# Tuning a minibinder against FlgN

The target is the flagellar protein FlgN from an Anaerolineae bacterium.

Target sequence: MTTPTENAEALYNVLFDQAQAYRQLIELALQERIALEANDMAQLADVTRSKESIAEKFFHWDNARATITAHLAAQLNLSTAAPLSDIIMGFDAADFPLQTEFMQGLKEMRQEFVKLVEQLLMLYHGNRMLLEAGLARVNATFDYISSASLPRNGQYTAKGRNHVPPQDTAGNVLNWQA

Starting binder: MLSKLLRAVRYWRVILELVLDLKKDLPPGESDTSESSEELLEELDELEELLEEIYEEREEEEERLEEERR

Backbone model:
């Protein structure tokens, strides 16, 4: 059985470890942007594997945080879905002897997470645009390769519509062989 | 290339779910979180759907080419 003070300390420790992992994810998102801007798919794959490794650890921390938070909520007679701010207010209202410095540390850690979330969301939006651009290049390359693997000098044209003879526009698709 | 792009998108889904779980524990700030969370998931779903459509088109084209060889 763990006391409310012990659960609060465990919560702080999990939040501290998660903050470090979020900073690593931010660094990887910056590296992802570099790889996408350079069209460097090998680097993108390396960054994605590194994100995967961190996400696996984060899954465990997230579960630990949820478990500790649910225990704290129950100890404070709050919903088990209570957000961290409600739990902090519950400690203020309950007559639990938490030191002022520890409560301030929890509040500061929460504010740090707000900053990290905002940074990650900004990087997501930027990287989403780059992922869409990479996808557009893949589509263009596929149409070109399909055209080249069918009779190049004859005439060929596939799919999409395409067959259409696509065209001058297309430069894209045909049904022919070289 | 396409598989690497799809994998990158799928791990953004994992990251966004972690971020959204964390946002539940944060105060709903002036940066407004509920609309942003829904928009984030919709944006990711749209990108995943586009990638899946491209995979389906490529599977259909490969099947058609195989049938033409008969």
């Amino acid at each position: 059985m763990t006391t409310p003070t012990e659960n609060a300390e465990a919560l702080y420790n999990v939040l501290f470890d998660q903050a470090q992992a979020y900073r690593q994810l931010i660094e990887l998102a910056l590296q992802e942007r570099i790889a996408l801007e350079a069209n460097d798919m090998a680097q993108l794959a390396d960054v994605t594997r590194s994100k995967e490794s961190i996400a696996e650890k984060f899954f465990h921390w997230d579960n630990a945080r949820a478990t500790i938070t649910a225990h704290l909520a129950a100890q404070l007679n709050l919903s088990t879905a209570a957000p961290l701010s409600d739990i902090i207010m519950g400690f203020d209202a309950a007559d639990f002897p938490l030191q002022t410095e520890f409560m301030q540390g929890l509040k500061e850690m929460r504010q740090e997470f707000v900053k990290l979330v905002e940074q990650l969301l900004m990087l997501y939006h930027g990287n989403r645009m780059l992922l869409e651009a990479g996808l557009a290049r893949v589509n263009a390359t596929f149409d070109y390769i399909s055209s080249a693997s069918l009779p190049r000098n004859g005439q060929y044209t596939a799919k999409g519509r395409n067959h259409v003879p696509p065209q001058d526009t297309a430069g894209n698709v045909l049904n022919w062989q070289a | 290339m396409l598989s690497k792009l799809l994998r990158a998108v799928r791990y953004w889904r994992v990251i966004l779910e972690l971020v959204l779980d964390l946002k539940k524990d944060l105060p709903p700030g002036e940066s407004d979180t509920s609309e942003s969370s829904e928009e984030l998931l919709e944006e990711l779903d749209e990108l995943e759907e586009l990638l899946e459509e491209i995979y389906e088109e490529r599977e259909e084209e490969e099947e058609r080419l195989e049938e033409e060889r008969r």

The structures and binding effects described here, however plausible, are computed rather than measured.

## Trial 1

Mutating L to P at position 2, L to I at 26, L to A at 44 and I to V at 54 is likely a wash. I26 stays against the target's F113 and trades V114 for L84, keeping a hydrophobic side chain among hydrophobic neighbors. The other three make little or no contact. The starting design remains the parent, the best so far.

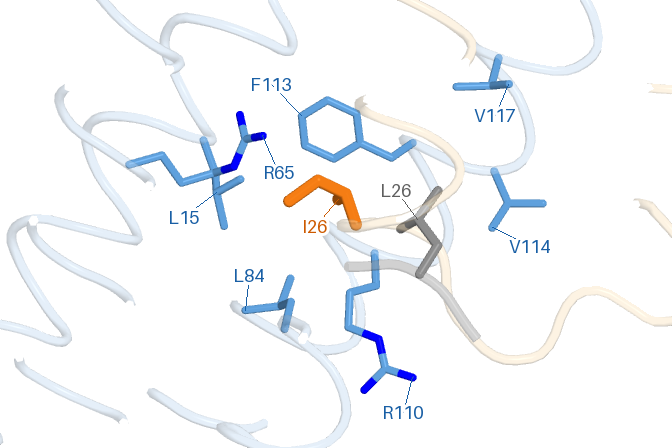
L to I at position 26 near target L84, F113 and V114, with the old side chain gray, the new one orange and target residues blue. Each close-up shows one of several predicted models, with close polar atoms joined by dashes; a bond that most other predictions lack is treated as absent in the text.

## Trial 2

In simulations, the variant with L to N at position 18, L to F at 40 and R to F at 58 is predicted to bind about as favorably as the parent. N18 hydrogen-bonds to the target's Y22 and D62, and F40 extends from Y124 to H125 and R128. However, position 58 loses the target's F142 and the binder shifts, so gains and losses may cancel. The parent stays.

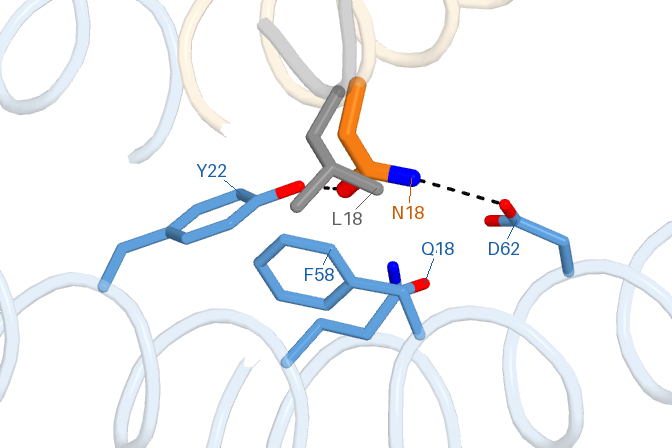
L to N at position 18, with target Y22, F58 and D62.

## Trial 3

Note: L to Q at position 5 plus L to R at 22 is expected to weaken the complex. The parent's L5 lies against the target's G134, and its L22 against Y22, F113 and V117. Polar replacements probably suit these nonpolar surfaces poorly, but the variant cannot be placed reliably enough to tell. It is dropped.

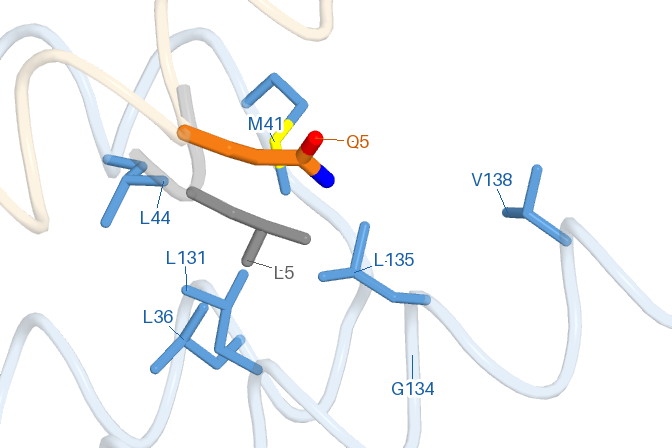
L to Q at position 5, with target L131, G134 and L135.

## Trial 4

Swapping A to K at position 8, L to F at 22, D to N at 25 and R to Q at 58 leaves a much weaker predicted binder. Again the binding geometry is uncertain. Lysine may crowd the spot where A8 meets the target's L44, and asparagine lacks the charge for D25's salt bridge to target R65. None is kept.

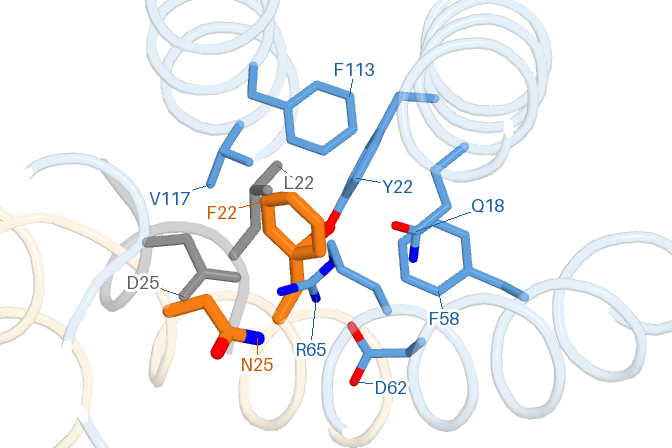
L to F at position 22 and D to N at 25, with target Y22, R65 and F113.

## Trial 5

Mutating V to L at position 19 and R to V at 58 is likely a setback. L19 keeps the target's V117 and L120 and exchanges L121 for Y22, while V58 retains F142. These similar contacts do not readily explain the decline, although binder L2 and W12 lose some packing. The parent is unchanged.

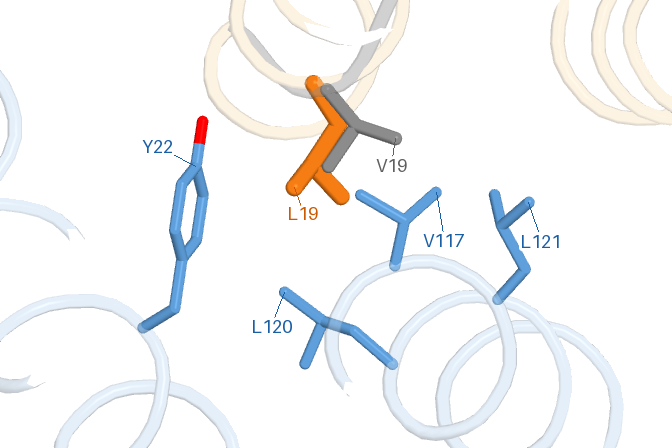
V to L at position 19, with target Y22, V117, L120 and L121.

## Trial 6

In simulations, the variant with W to M at position 12 and P to D at 27 is predicted to bind far more favorably than the parent. Methionine gives up tryptophan's hydrogen bond to the target's E32 and lies against Y124, N127 and L131. In the binder's loop, D27 turns a simple contact with target R110 into a salt bridge.

The binder also shifts, bringing its I15 against the target's A55 and Y124. A slimmer residue at 12 may let the first helix settle better, though neither mutation is tested alone. This becomes the parent.

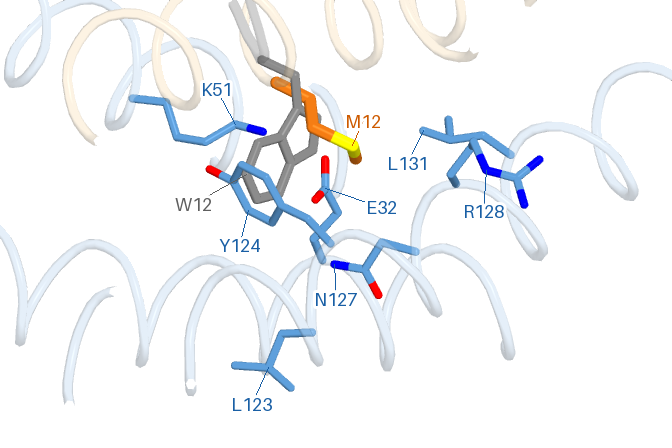
W to M at position 12, with target E32, Y124, N127 and L131.

## Trial 7

Note: Y to Q at position 11 plus E to D at 43 is expected to weaken the complex. Q11 keeps the same target neighbors, T48, K51 and E52, but loses tyrosine's hydrogen bond to E52. Since D43 preserves the salt bridge to target R128, position 11 is the likelier cause. Both are discarded.

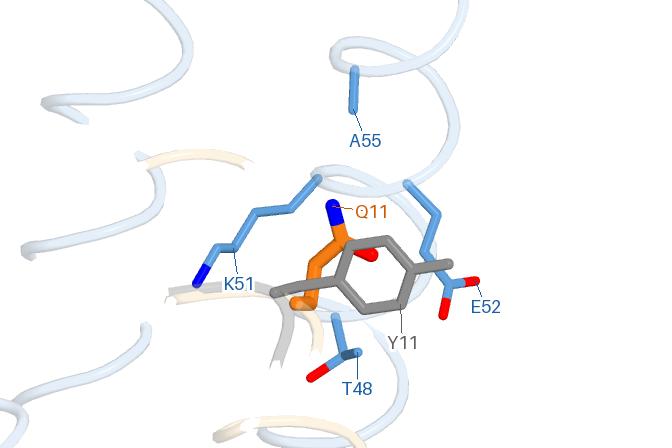
Y to Q at position 11, with target T48, K51 and E52.

## Trial 8

Swapping L to N at position 18, S to A at 36 and I to K at 54 yields a stronger predicted binder. N18 gives up the target's A55 and F59, keeps F58, and hydrogen-bonds to Y22 and D62, partners well suited to an amide. A36 has no stable contact, and K54 leaves target L135 to graze V138, N139 and F142.

The binder shifts again. N18 made the same bonds in trial 2 without a net gain, so any benefit seems to depend on context. All three enter the parent.

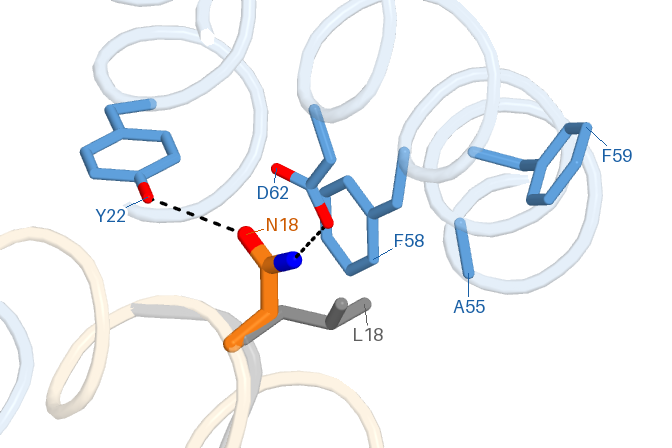
L to N at position 18, with target Y22, F58 and D62.

## Trial 9

Mutating P to G at position 28 and E to F at 61 is likely a wash. F61, late in the second helix, gains the target's F142, I145, S146 and S149. G28 loosens its hold on target P83, and binder L16 and V19 lose packing, perhaps offsetting the gain. The parent stays.

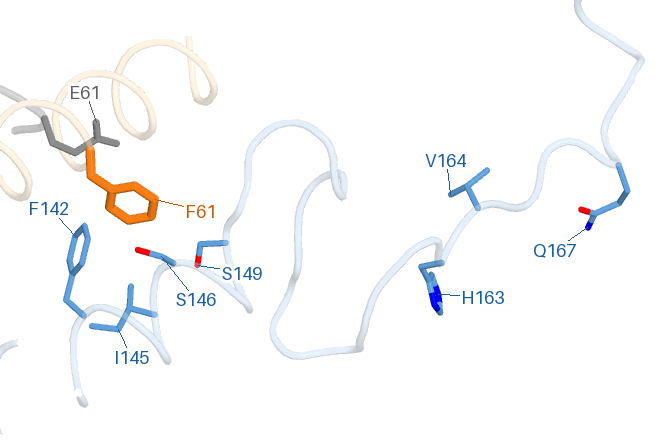
E to F at position 61, with target F142, I145, S146 and S149.

## Trial 10

In simulations, the variant with L to M at both positions 26 and 51 is predicted to bind about as favorably as the parent. M26 keeps the target's L84, R110 and F113 and adds L15, while M51 keeps L135 and adds L131. One flexible hydrophobic chain apparently substitutes for another. Neither is carried forward.

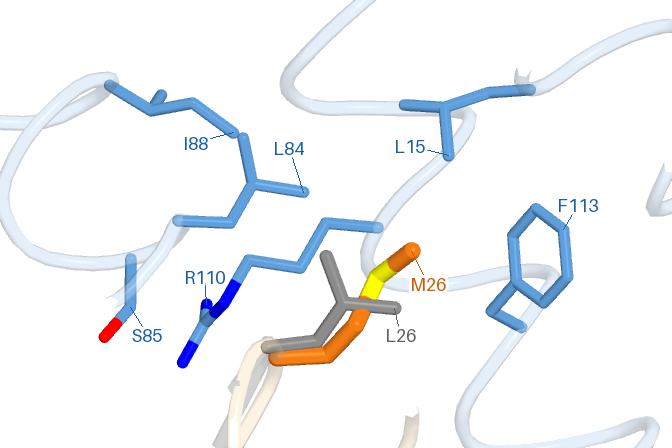
L to M at position 26, with target L15, L84, R110 and F113.

## Trial 11

Note: L to V at position 20, L to Q at 26 and E to L at 57 are together expected to weaken the complex. Q26 abandons the target's L84, R110 and F113, making only a backbone hydrogen bond to S85. Isoleucine and methionine were tolerated here, suggesting that the site prefers hydrophobic residues. However, V20 also loses target L121 and L57 loses F142. The variant is dropped.

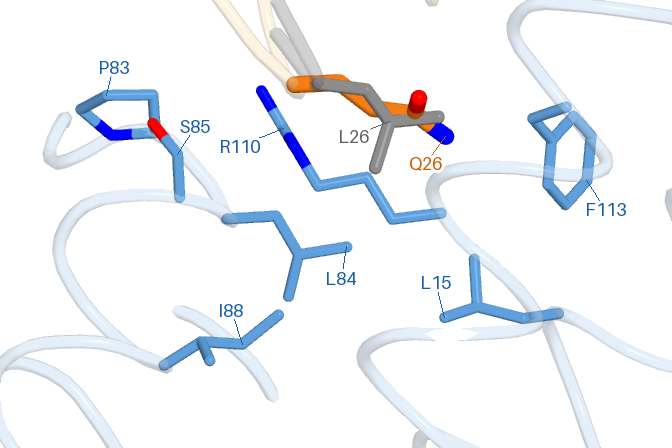
L to Q at position 26, with target L84, S85, R110 and F113.

## Trial 12

Swapping M to Y at position 1 and R to N at 7 leaves a much weaker predicted binder. Y1 retains the target's M41 and V138 and adds a hydrogen bond to R137. N7, short and neutral, loses the salt bridge to target E52 and only brushes T48, making it the more obvious suspect. The parent stands.

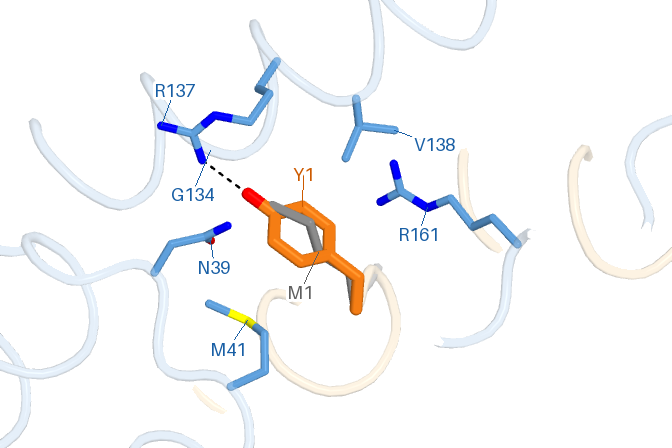
M to Y at position 1, with target M41, R137 and V138.

## Trial 13

Mutating M to D at position 12 and D to Y at 27 is likely a wash. D12 keeps the target's Y124 and forms a salt bridge with K51, but sits near the like-charged E32. Y27 trades the salt bridge with target R110 for contact with V114. Neither methionine nor that bridge appears indispensable, so the gain in trial 6 may owe more to removing tryptophan. The parent stays.

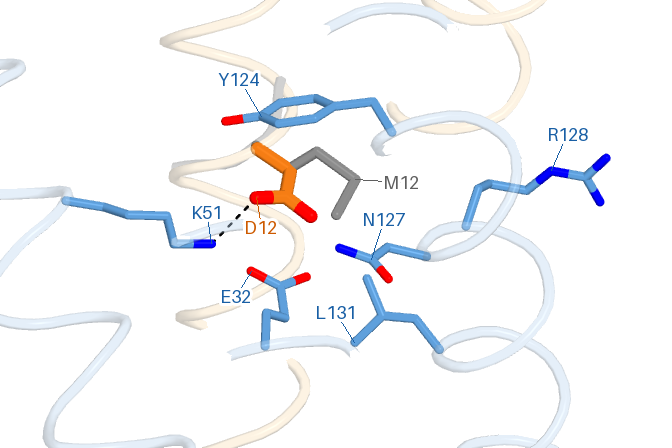
M to D at position 12, with target E32, K51 and Y124.

## Trial 14

In simulations, the variant with L to D at position 5, A to L at 8 and L to Y at 50 is predicted to bind less favorably than the parent. D5 leaves the target's M41 and G134 and puts a charge against L135, while the bulkier L8 reaches E32 and L131. Binder M1 and L2 lose their contacts, suggesting a dislodged helix tip, and Y50 loses target L135. None is kept.

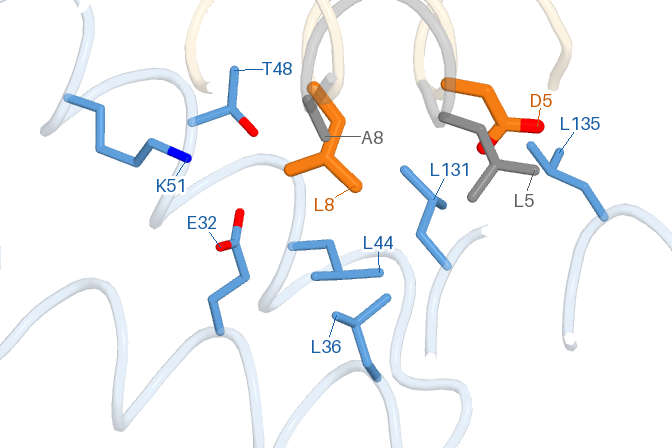
A to L at position 8 and L to D at 5, with target E32, L44, L131 and L135.

## Trial 15

Note: L to R at position 5, R to Y at 7 and D to L at 25 are together expected to weaken the complex greatly. R5 gains a hydrogen bond to the target's N39 but brings charge beside M41 and L131. Y7 reduces the salt bridge with target E52 to a hydrogen bond, and L25 loses some of aspartate's bonding to the L84 and S85 backbone. Any of these could contribute, and all are rejected.

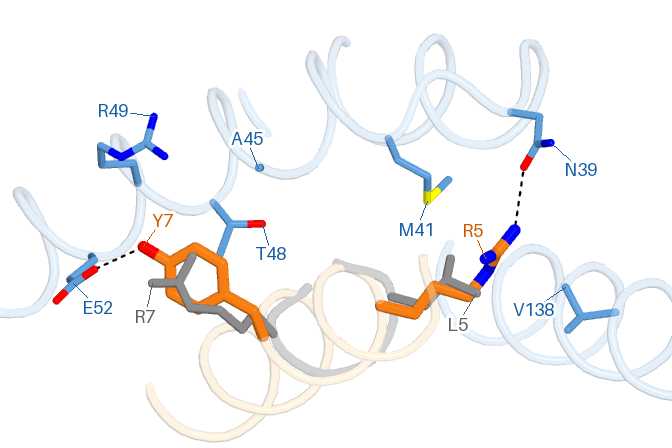
L to R at position 5 and R to Y at 7, with target N39, M41, T48 and E52.

## Trial 16

Swapping M to F at position 1, K to F at 54 and E to L at 68 leaves a much weaker predicted binder. F1 keeps the target's M41 but loses V138, F54 rests against L135 and N139, and position 68 stays off the interface. The contacts hardly explain so large a drop, though both aromatic replacements of M1 occur in poor variants. The parent stands.

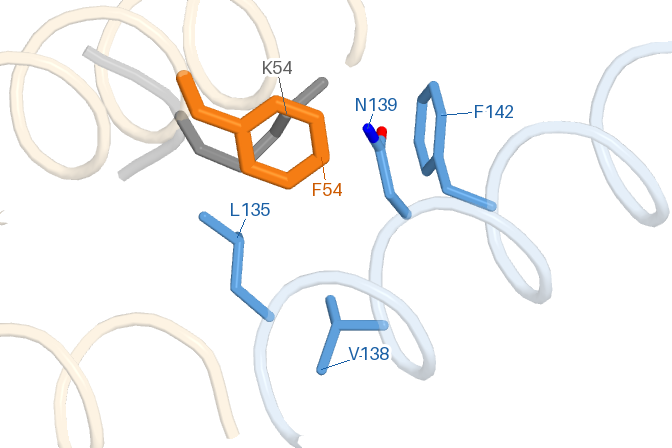
K to F at position 54, with target L135, V138, N139 and F142.

## Trial 17

Mutating L to P at position 40 and K to Q at 54 is likely a setback. P40 loses leucine's contacts with the target's Y124, H125 and R128, and proline may distort the second helix. Q54, like the lysine before it, makes only glancing contact. Both are discarded.

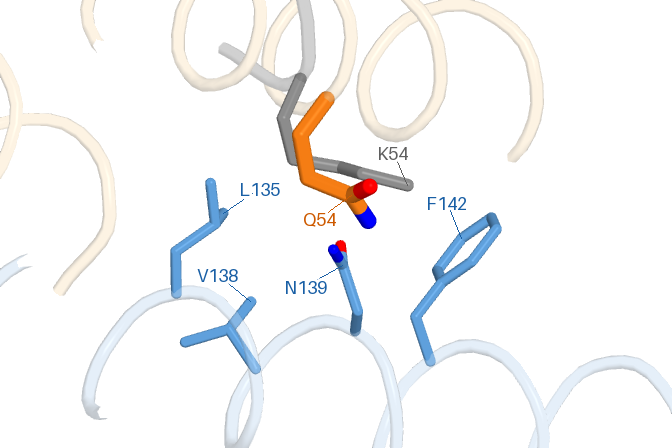
K to Q at position 54, with target L135 and N139.

## Trial 18

In simulations, the variant with V to L at position 19, L to F at 40, E to L at 43 and R to V at 58 is predicted to bind more favorably than the parent. L19 reaches further into the target's hydrophobic patch, adding F113 and L116, and its backbone hydrogen-bonds to Y22. F40 adds target L121, L43 stays against R128 without the salt bridge, and V58 rests on F142.

L19 and V58 fared worse in trial 5, so the changed parent or the accompanying mutations probably matter. All four are kept.

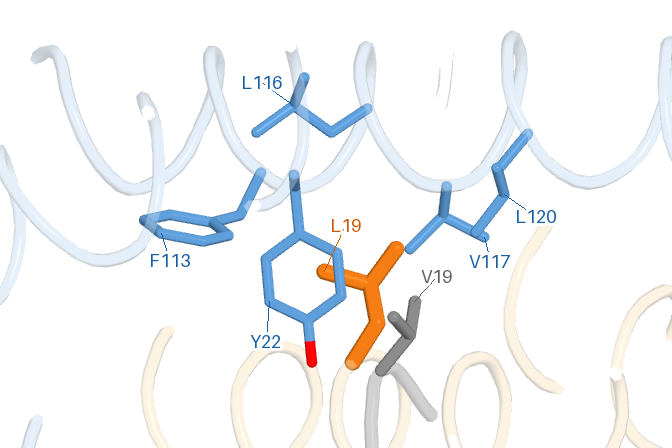
V to L at position 19, with target Y22, F113, L116, V117 and L120.

## The final design

The best design combines the mutations of trials 6, 8 and 18. It is predicted to bind far better than the start, with a confidently modelled interface.

Final binder: MLSKLLRAVRYMRVILENLLDLKKDLDPGESDTSEASEEFLELLDELEELLEEKYEEVEEEEERLEEERR

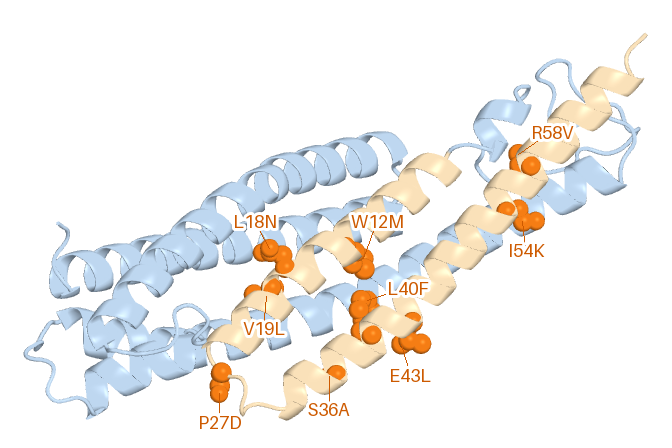
The final complex, with the target pale blue, the binder pale orange and side chains that differ from the start as orange spheres.

## What FlgN wants from a binder

The predictions favor a largely hydrophobic first helix. Binder L19, L22 and L26 gather around the target's F113, with methionine or isoleucine tolerated at 26. Toward the tip, M1, L5 and a small A8 cover the target's M41, L131 and L44. Position 12 appears to prefer something smaller than tryptophan.

The favored polar residues have specific target partners: R7 and Y11 with E52, N18 with Y22 and D62, and D25 with the L84 and S85 backbone. The salt bridge from D27 to target R110 seems replaceable.

On the second helix, the predictions favor F40 against the target's L121, Y124, H125 and R128, aliphatic residues at 50 and 51 against L135, and K54 beside N139.

They disfavor aromatics at position 1, polar residues at 5 and 26, larger residues at 8, proline at 40, and replacing R7, Y11, L22 or D25. Because every mutation was tested alongside others, these preferences are inferences that may change with the surrounding design.